Reshaping an antibody Fv against a DUF1828 domain

The binder covers a surface built from a helix, several strands and the loops that join them. The helix offers methionine, tyrosine and serine side chains, the strands display arginines and a tryptophan, and the loops are rich in glycine and acidic residues. This surface belongs to a DUF1828 domain-containing protein from Methanomassiliicoccales. All structures and binding outcomes described here are computed, and none has been measured.

Target sequence: MVAGIRSSLSMADVDGMIAEMKEALCPEVSAEEVGKDTYRIHTGYFFQDGDELYIVLRRGENGWVLTDNGHTVMWLSYEDFELTESQMSALTRTPPCSYARYDGGCIWVPIGETDAGGAIRSIVQVILGAADLLYLNRRNARIMPS

Starting Fv: VH: QVQLQESGPGLVAPSQSLSITCTVSGFSLTDALLNWVRQPPGKGLEWLGMIQGDILIDYNSALKSRLSISKDNSKSQVFLKMNSLHTDDTARYYCARGLNLFMHYWGQGTTLTVSS VL: DIVLTQSPASLSASVGETVTITCRASGNIERWVAWYQQKQGKSPQLLVYSANRLADGVPSRFSGSGSGTQYSLKINSLQPEDFGSYYCQHNNFESSTFGGGTKLEIK

Predicted starting complex, target first:
């Protein structure tokens, strides 16, 4: 029983660390109504300059959609960077990012092929991936994926 | 090469309905951002609405009650419908493909005259 | 909805001159602004997007600038093909609006 108590205390330490890891990796998500059937979603994820990711939940024709409303493209434009179709295609090739669509400067994920949790994970990963291309491009301007 | 071409009835009587078709080529319509814009004779440009993919449609708030945008991906066509036409709806109607938030490619436009 | 006010409504200038057209927004539009050129009888063509980025094939004598509620299109060393109408546009992916236009005529 002493070994079991020590083992249980060791597992309690691990459980505490796992709880801390979950808290850090699964930030508090909240919603703010900003219009009819439109909600700003606060994810606790940020661009490298400290700006929060811009994500809204909107009612579409066939269900709900998470979208950045073009904010990611605009944020990149402040940094004098323009995504290519090839770069976005690479970012959206595999799950969970393959739920995301991109055209016209807008990133969106319909809620239906995946649930809301899959959708928010998808759009956050795509937005952050797009932002990382800016960082790579700045360090090696002669190598531009196309 | 990206191309857009509008087609419509040309002449319509007041109080009736309009349907204009935008036929596109050189890109996949499925996820595309398409805009509708009109220009009355001798006047400026007026945005009518847009459609993103199959799911997001937005309209000019002043005209929203009379407008409908739809599409057929298999035919590469986007449709603008407008009800309860007035002579003030006389204009050239354009469709335009959006890239990076803005209208990079425009059709030639089609003229609608609303007259008795 | 955002209202865009362009000035001047019309402008006469000679080839070789530099002109500036302005667009004032009723609220902060955060550089979500484009400029279009329309020659008589033709479709509009994009000149500038995201306030200051030139569209493909647009000559470098065109430039856009501005922030907040005030934006400008500058045309250095006017050429004969630059005469026509110019429109600013704001788009936030939920609505869009155009300015009233500026007609640029040869003096």
């Amino acid at each position: 029983m002493v070994a079991g108590i020590r083992s249980s205390l060791s597992m309690a330490d691990v459980d505490g660390m796992i709880a801390e890891m979950k808290e850090a990796l699964c930030p508090e998500v909240s919603a703010e109504e900003v219009g009819k059937d439109t909600y700003r979603i606060h994810t606790g994820y940020f661009f490298q300059d400290g700006d929060e990711l811009y994500i809204v939940l909107r009612r579409g024709e066939n269900g709900w959609v998470l979208t950045d409303n073009g904010h990611t493209v605009m944020w990149l434009s402040y940094e004098d960077f323009e995504l290519t179709e090839s770069q976005m295609s690479a970012l959206t090739r595999t799950p969970p990012c393959s739920y995301a669509r991109y055209d016209g400067g807008c990133i969106w994920v319909p809620i239906g092929e995946t649930d809301a949790g899959g959708a928010i994970r998808s759009i956050v990963q795509v937005i952050l991936g797009a932002a990382d291309l800016l960082y790579l491009n700045r360090r090696n301007a002669r190598i531009m994926p196309s | 090469q990206v191309q857009l071409q509008e087609s419509g009835p040309g002449l319509v009587a007041p109080s009736q309905s309009l349907s204009i078709t935008c036929t596109v080529s050189g890109f996949s319509l499925t996820d595309a951002l398409l805009n509708w814009v009109r220009q009355p004779p001798g006047k400026g440009l007026e945005w009518l609405g847009m459609i993103q993919g199959d799911i997001l449609i937005d309209y000019n708030s002043a005209l929203k009650s009379r407008l409908s945008i739809s599409k057929d991906n298999s035919k590469s066509q986007v449709f603008l419908k407008m009800n309860s036409l007035h002579t003030d709806d006389t204009a050239r109607y354009y469709c335009a493909r959006g890239l990076n938030l803005f209208m990079h490619y425009w059709g030639q436009g089609t003229t609608l005259t609303v007259s008795s | 909805d955002i209202v865009l006010t362009q000035s001047p409504a019309s402008l006469s200038a000679s080839v070789g001159e530099t002109v500036t057209i302005t667009c004032r927004a009723s609220g902060n539009i955060e550089r979500w602004v484009a400029w279009y050129q329309q020659k008589q009888g033709k479709s509009p063509q994009l000149l500038v997007y995201s306030a200051n980025r030139l569209a493909d094939g647009v000559p470098s004598r065109f430039s856009g600038s501005g922030s907040g509620t005030q934006y400008s299109l500058k045309i250095n060393s006017l050429q004969p093909e630059d005469f026509g109408s110019y429109y600013c546009q704001h788009n936030n992916f939920e609505s869009s609006t155009f300015g009233g236009g500026t007609k640029l005529e040869i003096k």

Binder residues are marked HC (heavy chain) or LC (light chain), and all others belong to the target. Numbering runs sequentially along each chain and follows no antibody scheme. Each mutant is made from the best design so far, called the reference, and is compared with it.

At the start, HC D31, D58 and R97 form salt bridges with target R101, R58 and D103, respectively. HC L101 and LC W32 rest against target G70 and M74, while LC Y49 and R53 reach the acidic loop around target E82.

1. LC F93S is expected to reduce affinity sharply. In the reference, this CDR-L3 phenylalanine lies against target N69, G70 and C106. The mutant cannot be placed on the target with confidence, so its new contacts are unknown. Serine is probably too short to cover the same patch.

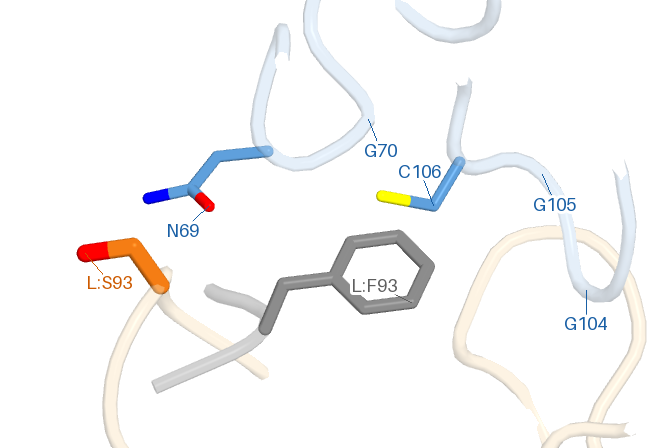
LC F93S, laid onto the reference pose, near target N69, G70 and C106, with the old side chain gray, the new one orange and target residues blue. In every panel, a dashed line is a polar contact in that particular model; the discussion ignores those that don't recur across predictions.

2. With HC L99Y, computed binding goes down steeply. The CDR-H3 leucine only grazes target G104, and the tyrosine mutant has no reliable bound structure. So slight a contact does not explain the loss. The larger ring may crowd the interface or disturb the loop that carries HC N100 and L101.

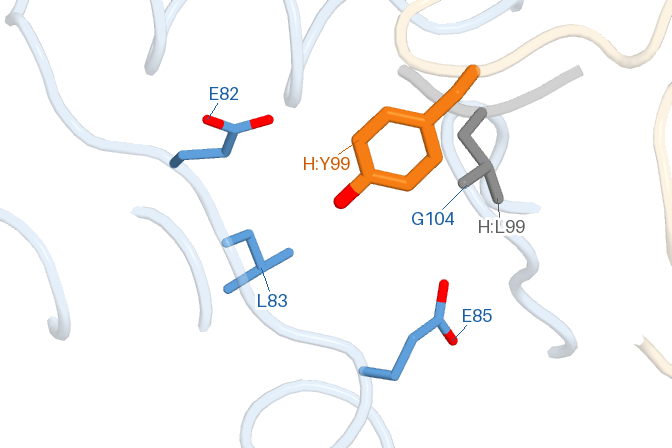
HC L99Y with target E82, L83, E85 and G104.

3. HC D54Y comes out behind in the prediction. The CDR-H2 aspartate makes only glancing contact with target E61 and N62, whereas the tyrosine mutant has a backbone hydrogen bond with N62. Elsewhere, HC N100 loses its hydrogen bond and packing with target E82, and HC L101 comes away from target M74. These CDR-H3 losses may outweigh the local gain.

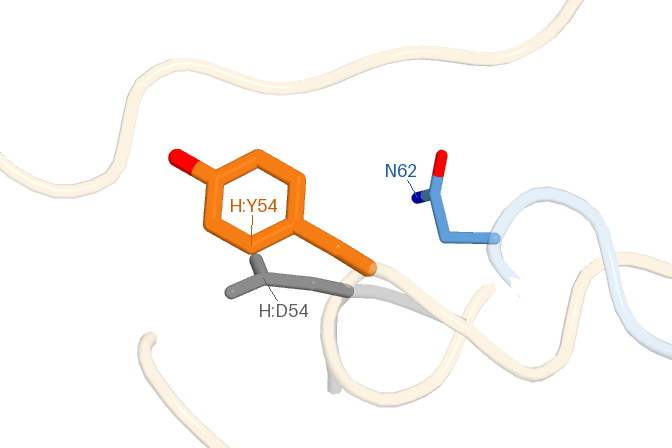
HC D54Y beside target N62.

4. LC Y49L is predicted to diminish binding greatly. Although it is a framework residue, the tyrosine hydrogen-bonds to target E82. Leucine has no hydroxyl to offer that carboxylate, and no dependable pose emerges for the mutant. The polar contact seems to matter, though the ring may also support the neighbouring loops.

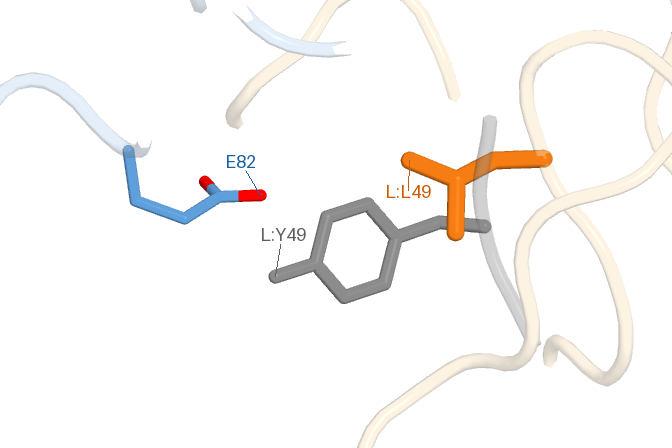
LC Y49L beside target E82.

5. Predicted binding is strongly reduced by LC R53G. The CDR-L2 arginine forms salt bridges with target D80 and E82, and without it the binder's position becomes uncertain. Glycine removes both the positive charge and the reach of the side chain, which probably leaves this acidic loop poorly matched.

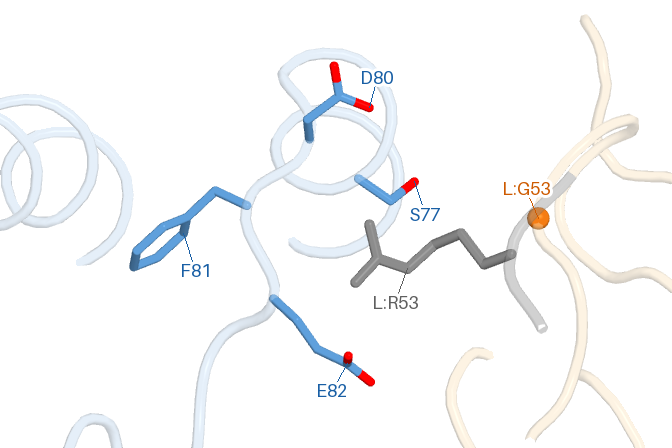
LC R53G with target S77, D80, F81 and E82.

6. LC S50I is expected to enhance affinity. The CDR-L2 serine hardly reaches target M74 and S77 on the helix, while isoleucine packs against both. A branched hydrocarbon suits the greasy methionine side chain, and filling that space apparently makes up for the loss of the salt bridge between LC R53 and target D80. This mutant becomes the reference.

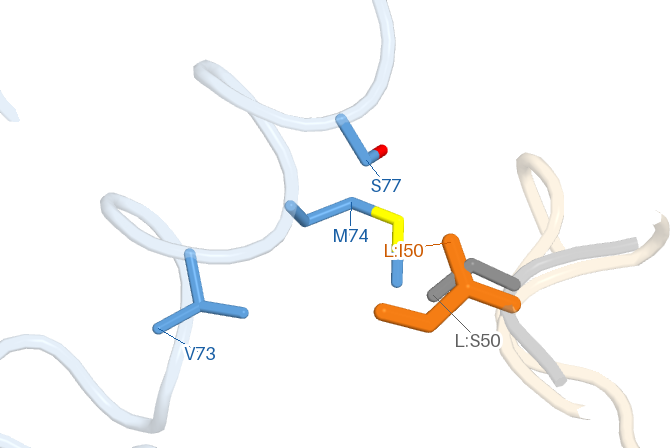
LC S50I with target V73, M74 and S77.

7. HC L56E falls far behind in the prediction. The CDR-H2 leucine rests against target R58, and the mutant yields no trustworthy complex. A glutamate beside an arginine might look attractive, but HC D58 already pairs with that residue, and the acidic target E61 is in the same region. The mutation may trade useful nonpolar contact for a charge with no free partner.

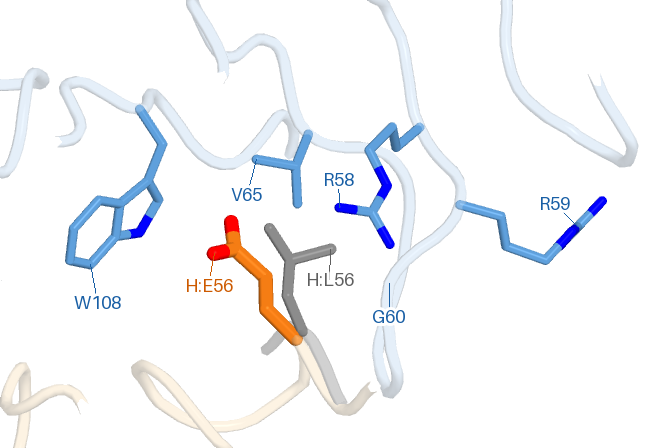
HC L56E, laid onto the reference pose, near target R58, G60 and V65.

8. HC L56Q, HC D58Q and LC R53K together send computed binding far down. HC Q56 hydrogen-bonds to target R58 where leucine had packed, but HC Q58 only brushes that arginine and the salt bridge is gone. LC K53 keeps a positive charge, yet loses the salt bridge to target E82 and merely skims target D80 and F81. Other contacts shift too, with HC L101 leaving target G70. The lost ion pairs are a plausible cause, but no single mutation can be blamed.

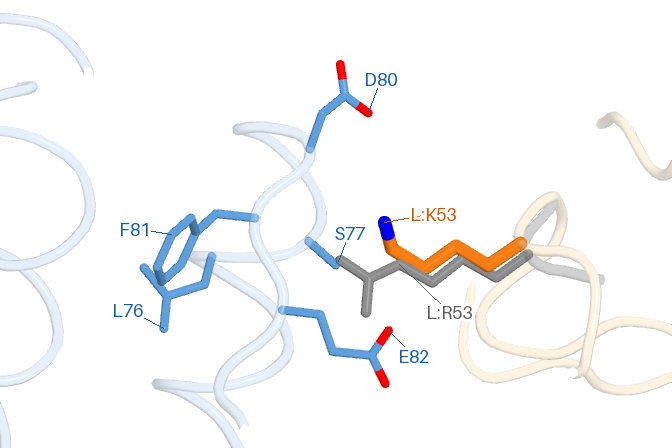
LC R53K, one of this mutant's mutations, with target S77, D80, F81 and E82.

9. For HC I55L, predicted binding is greatly reduced. The CDR-H2 isoleucine packs against target G60 and V65. Leucine keeps V65 and the backbone hydrogen bond with target E61, but exchanges G60 for target N62 and P110. HC L33 also loses its backbone hydrogen bond with target D103. The different branching may reseat the heavy chain, although these contacts hardly account for so large a drop.

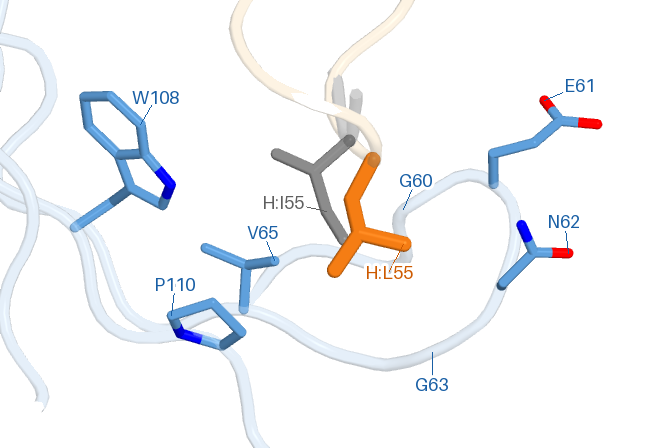
HC I55L with target G60, E61, N62, V65 and P110.

10. The combination of HC L33Q, HC I57Y and LC E30G is predicted to boost binding. In CDR-H1, HC Q33 keeps the backbone hydrogen bond with target D103 but gives up the leucine's packing on target G104. HC I57 had rested on target E61, whereas the tyrosine lies against target R58 and N69 and hydrogen-bonds to N69. LC position 30, in CDR-L1, is marginal to the interface before and after.

CDR-H2 also rearranges. HC D54 gains hydrogen bonds with target W108 and the E61 backbone, while HC D58 loses its salt bridge and HC L56 its packing with target R58. Tyrosine suits a site that offers both an arginine to lie against and an amide to bond with, but the credit belongs to the set. All three mutations pass into the new reference.

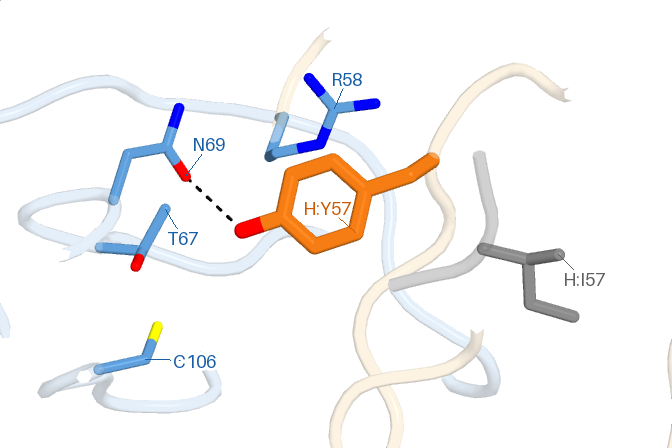
HC I57Y, with the old binder laid onto the new pose, near target R58, T67, N69 and C106.

11. With HC D54F, predicted binding is essentially unchanged. The aspartate now packs against target E61 and hydrogen-bonds to its backbone and to target W108, while phenylalanine has only faint contact with either. Those bonds therefore seem dispensable. Neither aromatic residue tried here helps, though tyrosine was tested in an earlier background. The reference keeps aspartate.

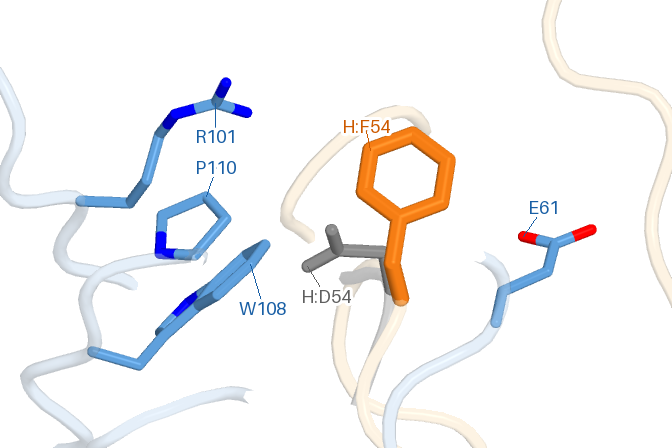
HC D54F with target E61, R101, W108 and P110.

12. HC I55F comes out about level in the prediction. Isoleucine packs against target R58, V65 and W108 in this reference. Phenylalanine retains V65 and W108 and forms a backbone hydrogen bond with target E61, while HC D54 loses its bonds to E61 and W108. The loop appears to exchange one set of contacts for a similar one. Since leucine fared badly in an earlier background, shape or context probably matters more than size alone. Isoleucine stays.

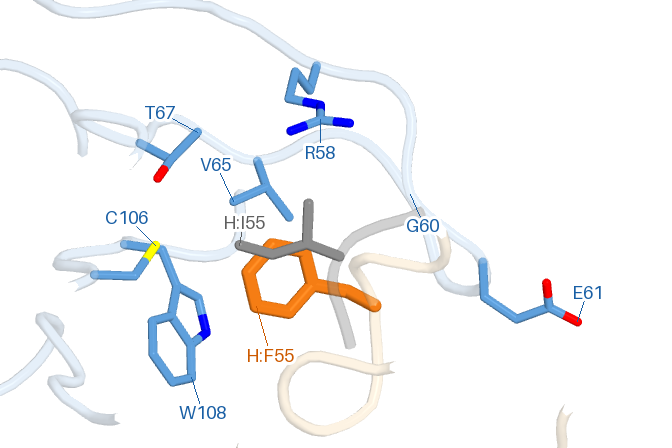
HC I55F with target R58, E61, V65 and W108.

13. Combining HC G53L, LC R53Y and LC E94F is expected to reduce affinity severely. In the reference, HC G53 just reaches target W108. LC R53 packs against target S77 and E82 and hydrogen-bonds to the backbone of target F81. LC E94 forms a salt bridge with target R58 and a hydrogen bond with target N69. The mutant has no convincing pose. It replaces well-partnered charges with rings and adds bulk at a CDR-H2 glycine, and any of these changes could be responsible.

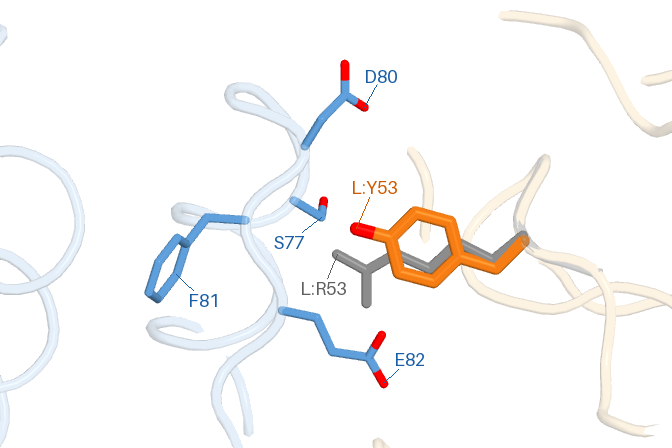
LC R53Y, laid onto the reference pose, near target S77, D80, F81 and E82.

14. LC F93Q comes out ahead in the prediction. Glutamine keeps the phenylalanine's packing against target N69 and C106 and lets go of target G70. Meanwhile, HC Q33 settles against target G104, and HC I55 regains target G60 and takes over the backbone hydrogen bond with target E61 from HC D54. Read alongside the serine mutant, this suggests that the position needs reach but not an aromatic ring. No new hydrogen bond from the glutamine explains the gain, which may come from a better overall fit. The mutation is kept.

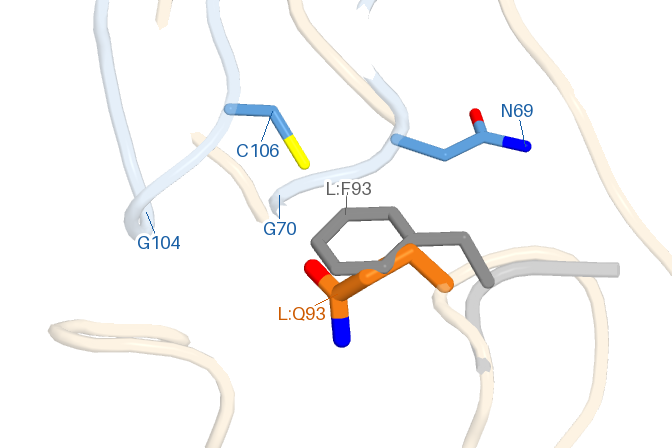
LC F93Q with target N69, G70, G104 and C106.

This last reference is the best design overall, carrying HC L33Q and I57Y with LC E30G, S50I and F93Q. Its predicted binding is greatly improved over the start, and its interface is modelled with confidence. In this structure, HC D58 again pairs with target R58, and HC Y57 rests on target E61, having left N69.

Final Fv: VH: QVQLQESGPGLVAPSQSLSITCTVSGFSLTDAQLNWVRQPPGKGLEWLGMIQGDILYDYNSALKSRLSISKDNSKSQVFLKMNSLHTDDTARYYCARGLNLFMHYWGQGTTLTVSS VL: DIVLTQSPASLSASVGETVTITCRASGNIGRWVAWYQQKQGKSPQLLVYIANRLADGVPSRFSGSGSGTQYSLKINSLQPEDFGSYYCQHNNQESSTFGGGTKLEIK

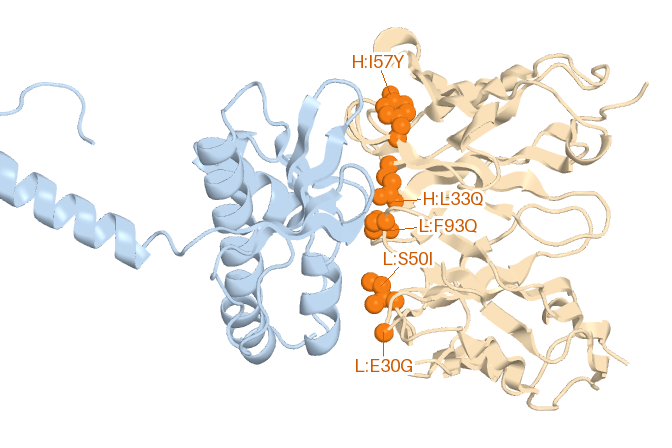
The whole final complex, with the target pale blue, the binder pale orange and the side chains that differ from the start as orange spheres.

The predictions favor a binder that covers the target's helix with nonpolar side chains and meets its charges with complementary partners. Around target M74, that means isoleucine at LC 50 alongside LC W32 and HC L101. The acidic loop around target E82 is best served by hydrogen-bond donors: LC Y49, LC R53 and HC N100. HC D31, D58 and R97 and LC E94 supply the salt bridges to target R101, R58 and D103, although none was mutated alone.

Near target V65 and W108, the predictions favor isoleucine or phenylalanine at HC 55 and leucine at HC 56. Beside target N69 and C106, they prefer a side chain with reach at LC 93, with glutamine the best of those tried. HC Q33, HC Y57 and LC G30 are supported only as a group. The changes to avoid are serine at LC 93, leucine at LC 49 or HC 55, glutamate at HC 56 and tyrosine at HC 99 or 54. Every mutant that gives up LC R53 also falls far behind in the prediction.